The target is a SpoIIIAH-like family protein from Caldicellulosiruptor naganoensis: MEVSKQVDTGGENVLDEIKLRREIERSKEINALKNLRDEKADEDSRKLIDKKISEIVDNTNKEMICENVFSSKGIGDCTVLFSGDIVYVITQKKLSKQQVIQIQSTVMNVFRVKIDRIRITSSSQ

The starting design is a minibinder of 87 residues: MSEEVKEVIEEAEEVLDEYDVDGEDFDNEDNEDMIQQQLSALESGDIEAVAEFLSVLIEFLKDSDDEEDEKFILGVIKKLVKALLEQ

Folding the sequences together gives this model.
């Protein structure tokens, strides 16, 4: 155990910590699915597991694409999480109305979700 | 086109008339990427999603008291209404 999880908040962006946790959780989930796949004898079960793994990878890529777009547009550092058919956009800055609209449009385009599936939250507000 | 989408388009047209949009230049590099994103959604058949976005733009406009924000939003509304009517 080490205080690295707790120390990271002293000089690092909380968003970077959330992104690290996402990567760890996704890697653990994929590994668990791979182990389950190895235990299944029937082809249909293996195909369903492979589909789930692909979905996790695809969703993670979409999260990263959105984060890169927001950074390139000057919106700033954001963390994007897709869970439960909801896309969460987490920022530490107060957003202008134009920036909120840009986030919504980008998420709708990348994830192909309706706007009611988007949650924008500021951890510093 | 659903009745909900038609209602949103009618509301957007009323807003464009109220703000007298016809006489203004709404070209803005800051909103062009957003317009293209929504036009791409229309090409993919996501008409209801674009109409929902349009409804949110109208609400942001009603809450705005900043002329630059209003011009940004009105520019997007004008382009999206035009695109939706051409569907």
């Amino acid at each position: 155990m080490e205080v690295s999880k707790q120390v990271d908040t002293g000089g690092e962006n909380v968003l970077d910590e959330i992104k690290l946790r996402r990567e760890i959780e996704r890697s653990k989930e994929i590994n668990a699915l791979k182990n389950l796949r190895d235990e299944k004898a029937d082809e249909d079960s293996r195909k369903l597991i492979d589909k789930k793994i692909s979905e996790i990878v695809d969703n993670t890529n979409k999260e990263m694409i959105c984060e890169n777009v927001f950074s390139s547009k000057g919106i700033g550092d954001c963390t994007v999480l897709f869970s439960g058919d909801i896309v969460y956009v987490i920022t530490q800055k107060k957003l202008s109305k134009q920036q909120v609209i840009q986030i919504q449009s980008t998420v709708m385009n990348v994830f192909r979700v309706k706007i009611d599936r988007i949650r924008i939250t500021s951890s510093s507000q | 086109m659903s009745e909900e989408v038609k209602e949103v388009i009618e509301e957007a047209e009323e807003v464009l008339d109220e703000y007298d949009v016809d006489g203004e230049d709404f070209d803005n590099e800051d909103n062009e990427d957003m317009i293209q994103q929504q036009l791409s959604a229309l090409e993919s058949g996501d008409i209801e999603a674009v109409a929902e976005f349009l409804s949110v733009l109208i609400e942001f406009l009603k809450d705005s008291d900043d002329e630059e924000d209003e011009k940004f939003i009105l520019g997007v509304i004008k382009k999206l209404v035009k695109a939706l009517l051409e569907q």

The site is mostly helical. It includes the target's nonpolar V100, I101 and M108, its polar Q98, Q102, Q104, S105, T106 and N109, and its positively charged K73 and K97. A target loop adds R112, K114, I115 and D116. The binder meets this surface mainly with its helices 2, 3 and 4. All structures and binding effects described here are computed, not measured.

Each step makes one or more substitutions in the current lead, the best design so far, and is compared with that lead. We begin from the starting design.

The first mutant is V56I+F72L, and it is predicted to reduce affinity greatly. In the lead, the binder's V56 on helix 3 rests against target I115, and its F72 on helix 4 lies against target Q98. Both substitutions keep a nonpolar side chain, yet the variant has no reliable docked structure. With two changes at once, this step cannot say which is responsible.

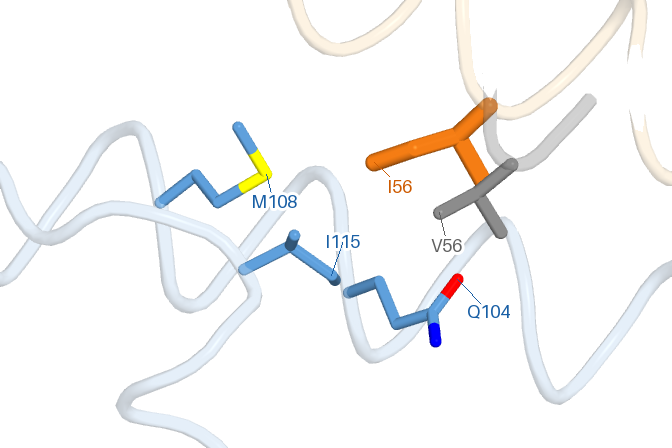
V56I near target Q104, M108 and I115, with the old side chain in gray, the new one in orange and target residues in blue. Throughout, dashed lines are the polar contacts of just the one model drawn; a bond that most other predictions lack is treated as absent in the text.

With F72A applied, binding is presumably much reduced. Alanine removes the ring that covered target Q98, and again the binder cannot be placed with confidence. This substitution stands alone, so we can infer that the large side chain matters, for the interface, for the binder's own fold, or for both.

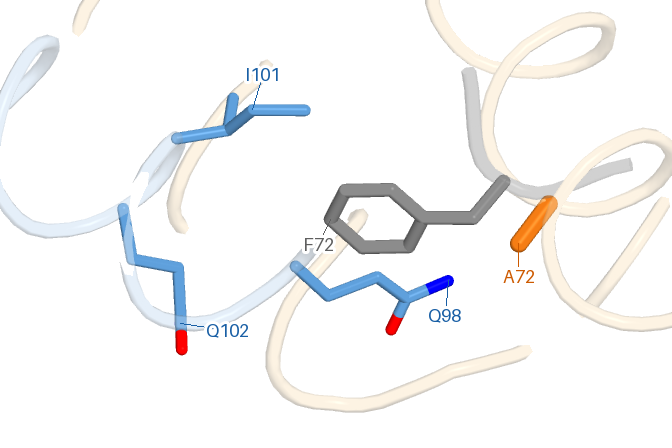
F72A near target Q98, I101 and Q102.

The computed verdict on N31D+Q37K is reduced binding. Both positions are on binder helix 2. N31 has no lasting contact with the target, whereas Q37 hydrogen-bonds to target S105 and T106 and, through its backbone, to N109. Lysine cannot accept hydrogen bonds with its side chain, and it brings positive charge toward target K73. That makes Q37K the likelier cause, but it is not isolated, and the variant's placement is too uncertain to inspect.

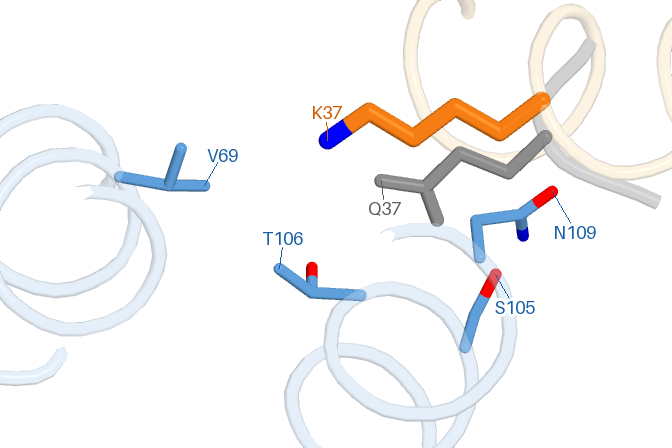
Q37K near target V69, S105, T106 and N109.

Let's talk about S40A+D69Q. It is expected to hurt binding badly. The binder's S40 only grazes target N109, while its D69 on helix 4 hydrogen-bonds to target Q98. Glutamine could in principle make such a bond too, but no dependable complex emerges. The contacts leave this large loss unexplained.

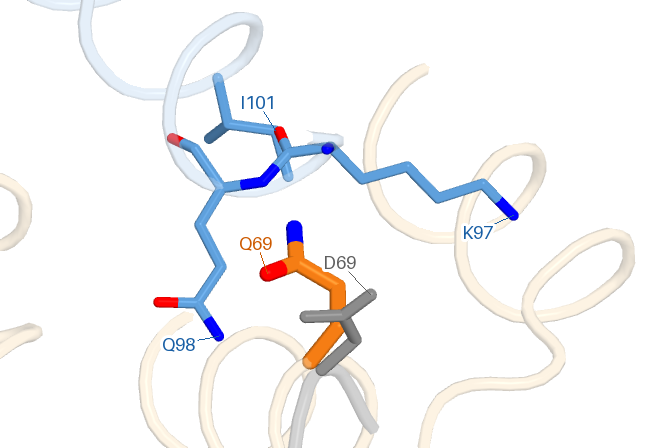
D69Q near target K97, Q98 and I101, with the variant laid onto the earlier design's pose.

If the binder is given F60Y, it will likely bind the target better. F60, on helix 3, lies against target V100 and I101. Tyrosine keeps the I101 contact, trades V100 for Q104, and hydrogen-bonds to Q104. An aromatic ring with a polar tip appears to suit this spot, where nonpolar surface meets an amide. F60Y is carried into the current lead.

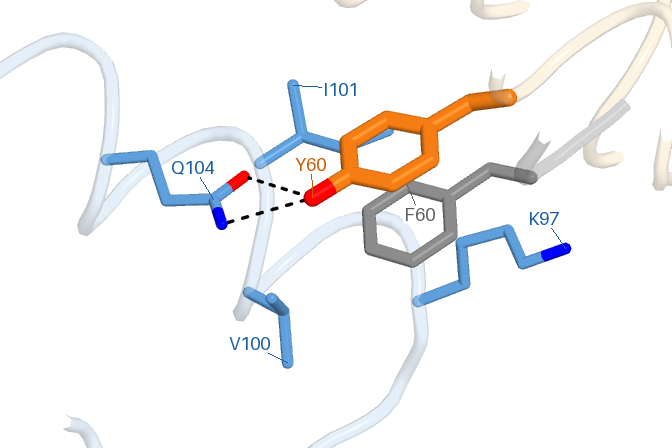
F60Y near target K97, V100, I101 and Q104.

The next mutant, Q37S+Y60N, is classed by prediction as strongly affinity-reducing. Both side chains become shorter, and the model finds no convincing way to dock the binder. Serine probably cannot span target S105 and T106 as glutamine does, and asparagine lacks the ring that covered target I101. Either loss could be enough.

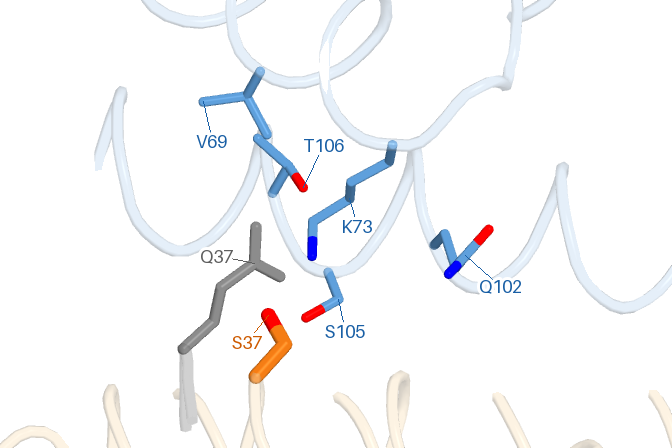
Q37S near target V69, K73, Q102, S105 and T106.

With E52Y applied, predicted binding falls sharply. In the current lead, E52 on helix 3 lies against target K114; the tyrosine leans on I115 instead. Farther away, the binder's Q37 loses its hydrogen bonds to target T106 and N109, and the backbone of its D30 lets go of target Q102. The bulky ring may shift the whole binder, gaining a local contact at the expense of helix 2.

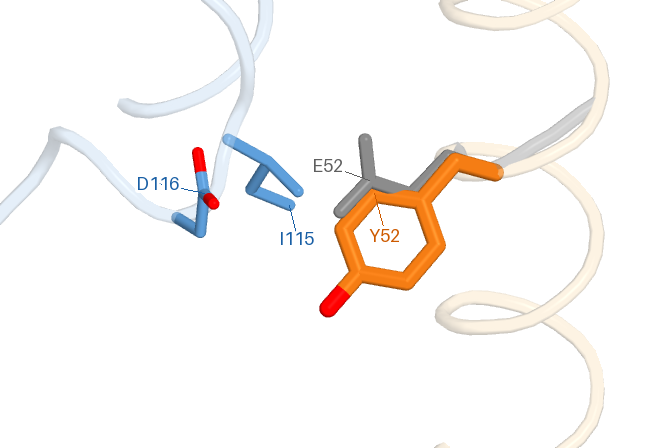
E52Y near target I115 and D116, with the old binder laid onto the new pose.

The verdict on Q37D+F53Y is greatly reduced binding in the model. The binder's F53, on helix 3, nestles among target I101, S105 and M108, where an added hydroxyl may be hard to accommodate. Aspartate at 37 may be too short to reach glutamine's partners. With no trustworthy structure for the pair, both explanations remain inferences.

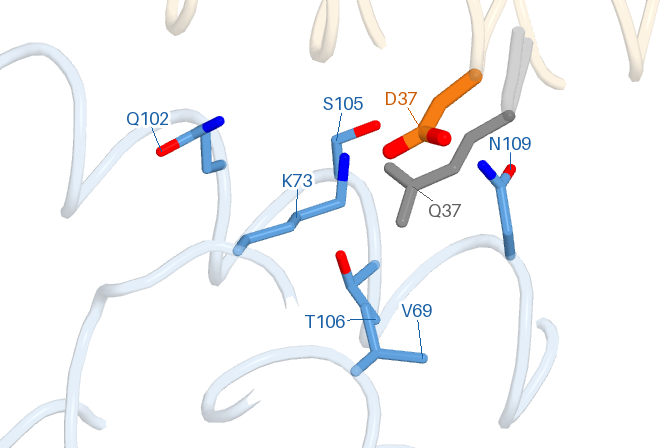
Q37D near target V69, K73, Q102, S105, T106 and N109.

Now consider F53T. It is predicted to hurt binding severely, and the binder again has no well-defined position. Threonine is small and partly polar, and probably cannot fill the space between target I101 and M108. Together with the previous step, this suggests that position 53 needs a large, nonpolar side chain.

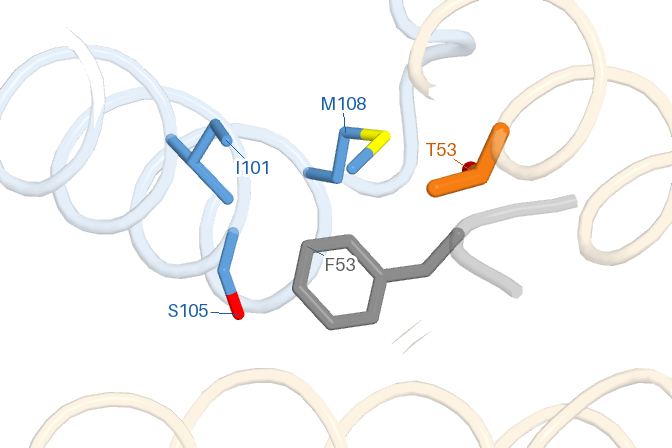
F53T near target I101, S105 and M108.

If the binder is given Q37E+A41L, it will likely bind the target far better. Glutamate keeps the hydrogen bonds to target S105 and T106 and adds a salt bridge to target K73. It has glutamine's reach, which aspartate and serine lack, and the opposite charge to lysine. One turn along helix 2, A41 hardly reached target N109, while leucine sits against M108, N109 and R112.

Elsewhere, the binder's S40 and S44 gain hydrogen bonds to target R112, while its D46 loses a salt bridge to R112 and its D30 loses the bond to target Q102. Both substitutions make chemical sense, and we cannot divide the credit. The pair joins F60Y in the current lead.

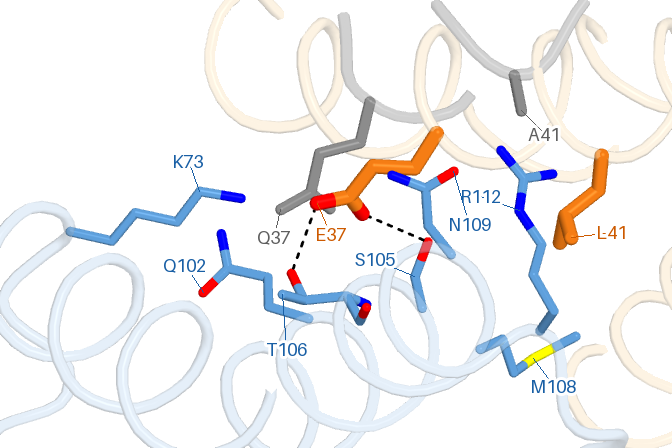
Q37E+A41L near target K73, Q102, S105, T106, M108, N109 and R112.

The mutant D20G is classed as about affinity-neutral in the prediction. Position 20 lies in a binder loop, and neither aspartate nor glycine makes a steady contact with the target. The lead stays as it is.

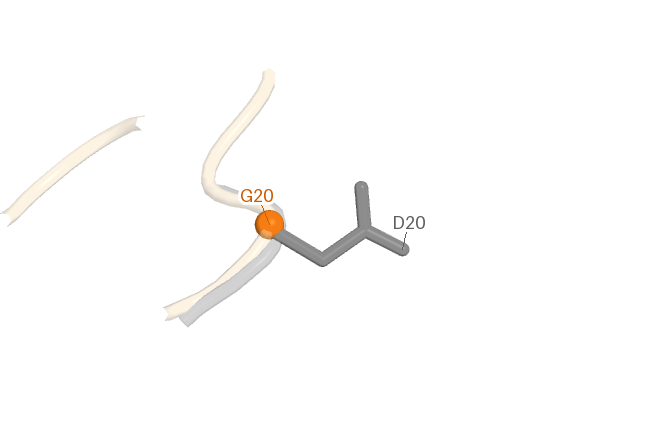
D20G, with no target residue close enough to be drawn.

With D69Y applied, binding is presumably maintained. The hydrogen bond to target Q98 gives way to a ring lying against target K97, Q98 and I101, while the binder's Y60 loses contact with K97. These changes seem roughly to cancel. The Q98 hydrogen bond is thus apparently replaceable, so its loss alone would be a weak explanation for S40A+D69Q. D69Y is not kept.

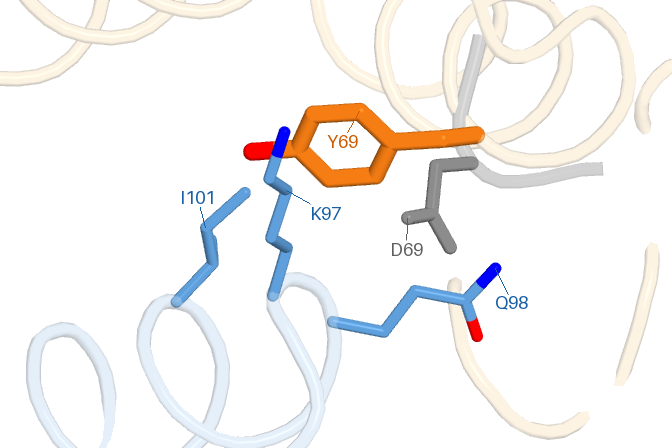
D69Y near target K97, Q98 and I101.

The computed verdict on M34N+S44Q is much reduced binding. The binder's M34, on helix 2, touches target I101, Q102 and S105; asparagine keeps the latter two but loses I101. Glutamine at 44 retains serine's hydrogen bond to target R112 and also lies along that side chain. Meanwhile, the binder's L41 loses N109 and R112, and its S40 loses R112, though its Y60 gains target V100. A polar residue that uncovers I101 is a plausible cause, although this step does not isolate it.

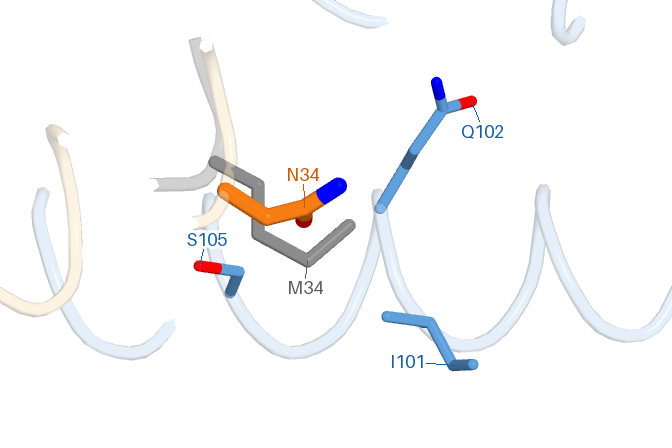
M34N near target I101, Q102 and S105.

Let's turn to M34V. It is expected to help binding. Valine touches target I101, Q102 and S105, just as methionine does. The differences appear elsewhere: the binder's D30 regains its backbone bond to target Q102, and its D33 and D46 form salt bridges with target K73 and R112, while S40 loses its bond to R112. A compact nonpolar side chain may let helix 2 settle better while still covering I101. M34V enters the current lead.

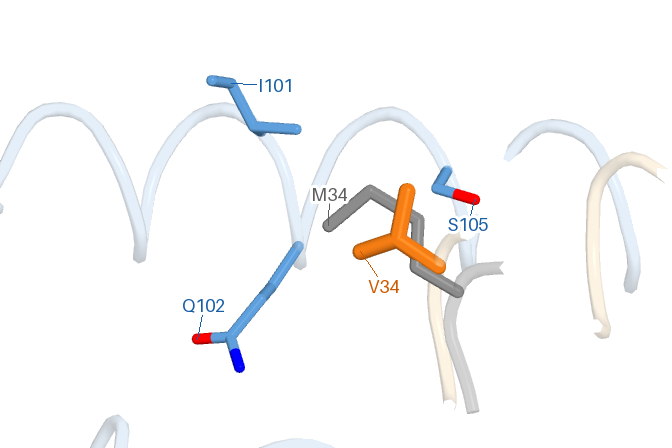
M34V near target I101, Q102 and S105.

If the binder is given V56I+E68Q, it will likely bind about as well as before. Isoleucine meets target I115 as valine does, and position 68 on helix 4 only brushes target Q98 with either side chain. Tolerance of V56I here points to F72L as the trouble in the first step, in keeping with F72A, although the lead has changed since then. Neither substitution is kept.

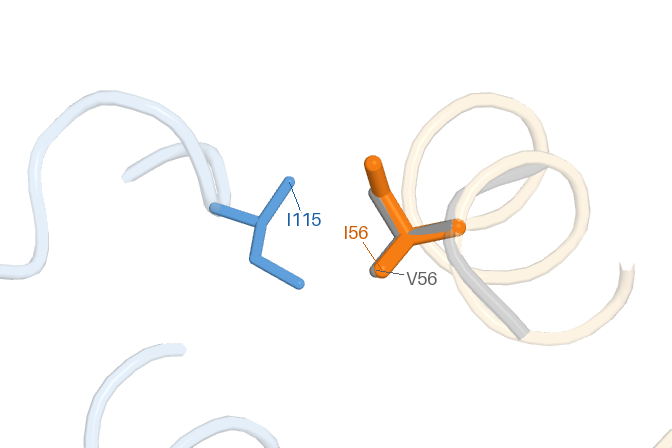
V56I near target I115.

The mutant S40K+S44Q is also predicted to be roughly affinity-neutral. Lysine at 40, like serine, scarcely meets target N109. Glutamine at 44 keeps the hydrogen bond to target R112, adds a backbone bond and rests against it, yet the pair brings no clear benefit. Since S44Q is tolerated here, M34N becomes the likelier cause of the earlier loss. The lead is unchanged.

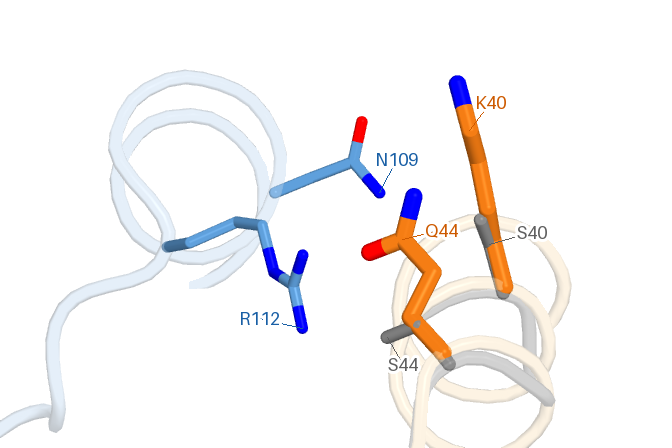
S40K+S44Q near target N109 and R112.

The best design overall carries M34V+Q37E+A41L+F60Y. It is predicted to bind far better than the starting design, and its interface is modelled with confidence.

Its sequence is: MSEEVKEVIEEAEEVLDEYDVDGEDFDNEDNEDVIQEQLSLLESGDIEAVAEFLSVLIEYLKDSDDEEDEKFILGVIKKLVKALLEQ

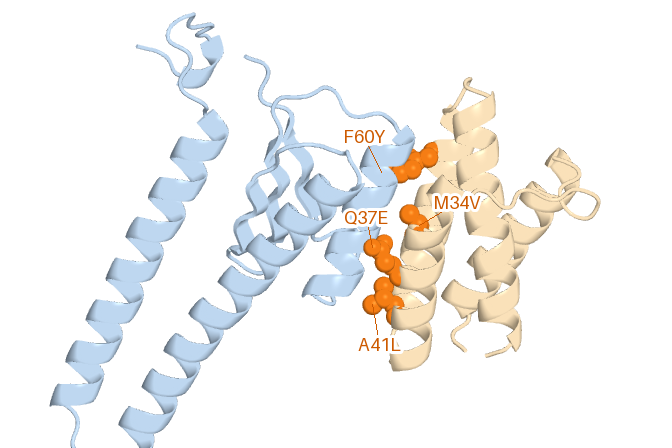
The whole final complex, with the target in pale blue, the binder in pale orange and the side chains that differ from the start as orange spheres.

For this target, the predictions favor nonpolar cover over I101 and M108, bordered by polar groups that reach their partners. On the binder, that means phenylalanine at 53 and 72, a compact valine at 34, and tyrosine at 60 to cover target I101 while bonding to Q104. L57 and I73 also meet I101, though neither was varied, and valine or isoleucine at 56 suits target I115. Glutamate at 37, linking target K73, S105 and T106, is favored together with leucine at 41 against M108 and N109. The binder's D33 and D46 complement target K73 and R112.

The predictions disfavor small side chains at binder positions 53 and 72, and tyrosine at 52. Less certainly, since these came in pairs, they disfavor asparagine at 34 or 60, tyrosine at 53, leucine at 72, and a short or positive side chain at 37. Extra contacts at 44 or 69 bring no evident predicted gain, so a new contact is best judged by what happens across the whole interface.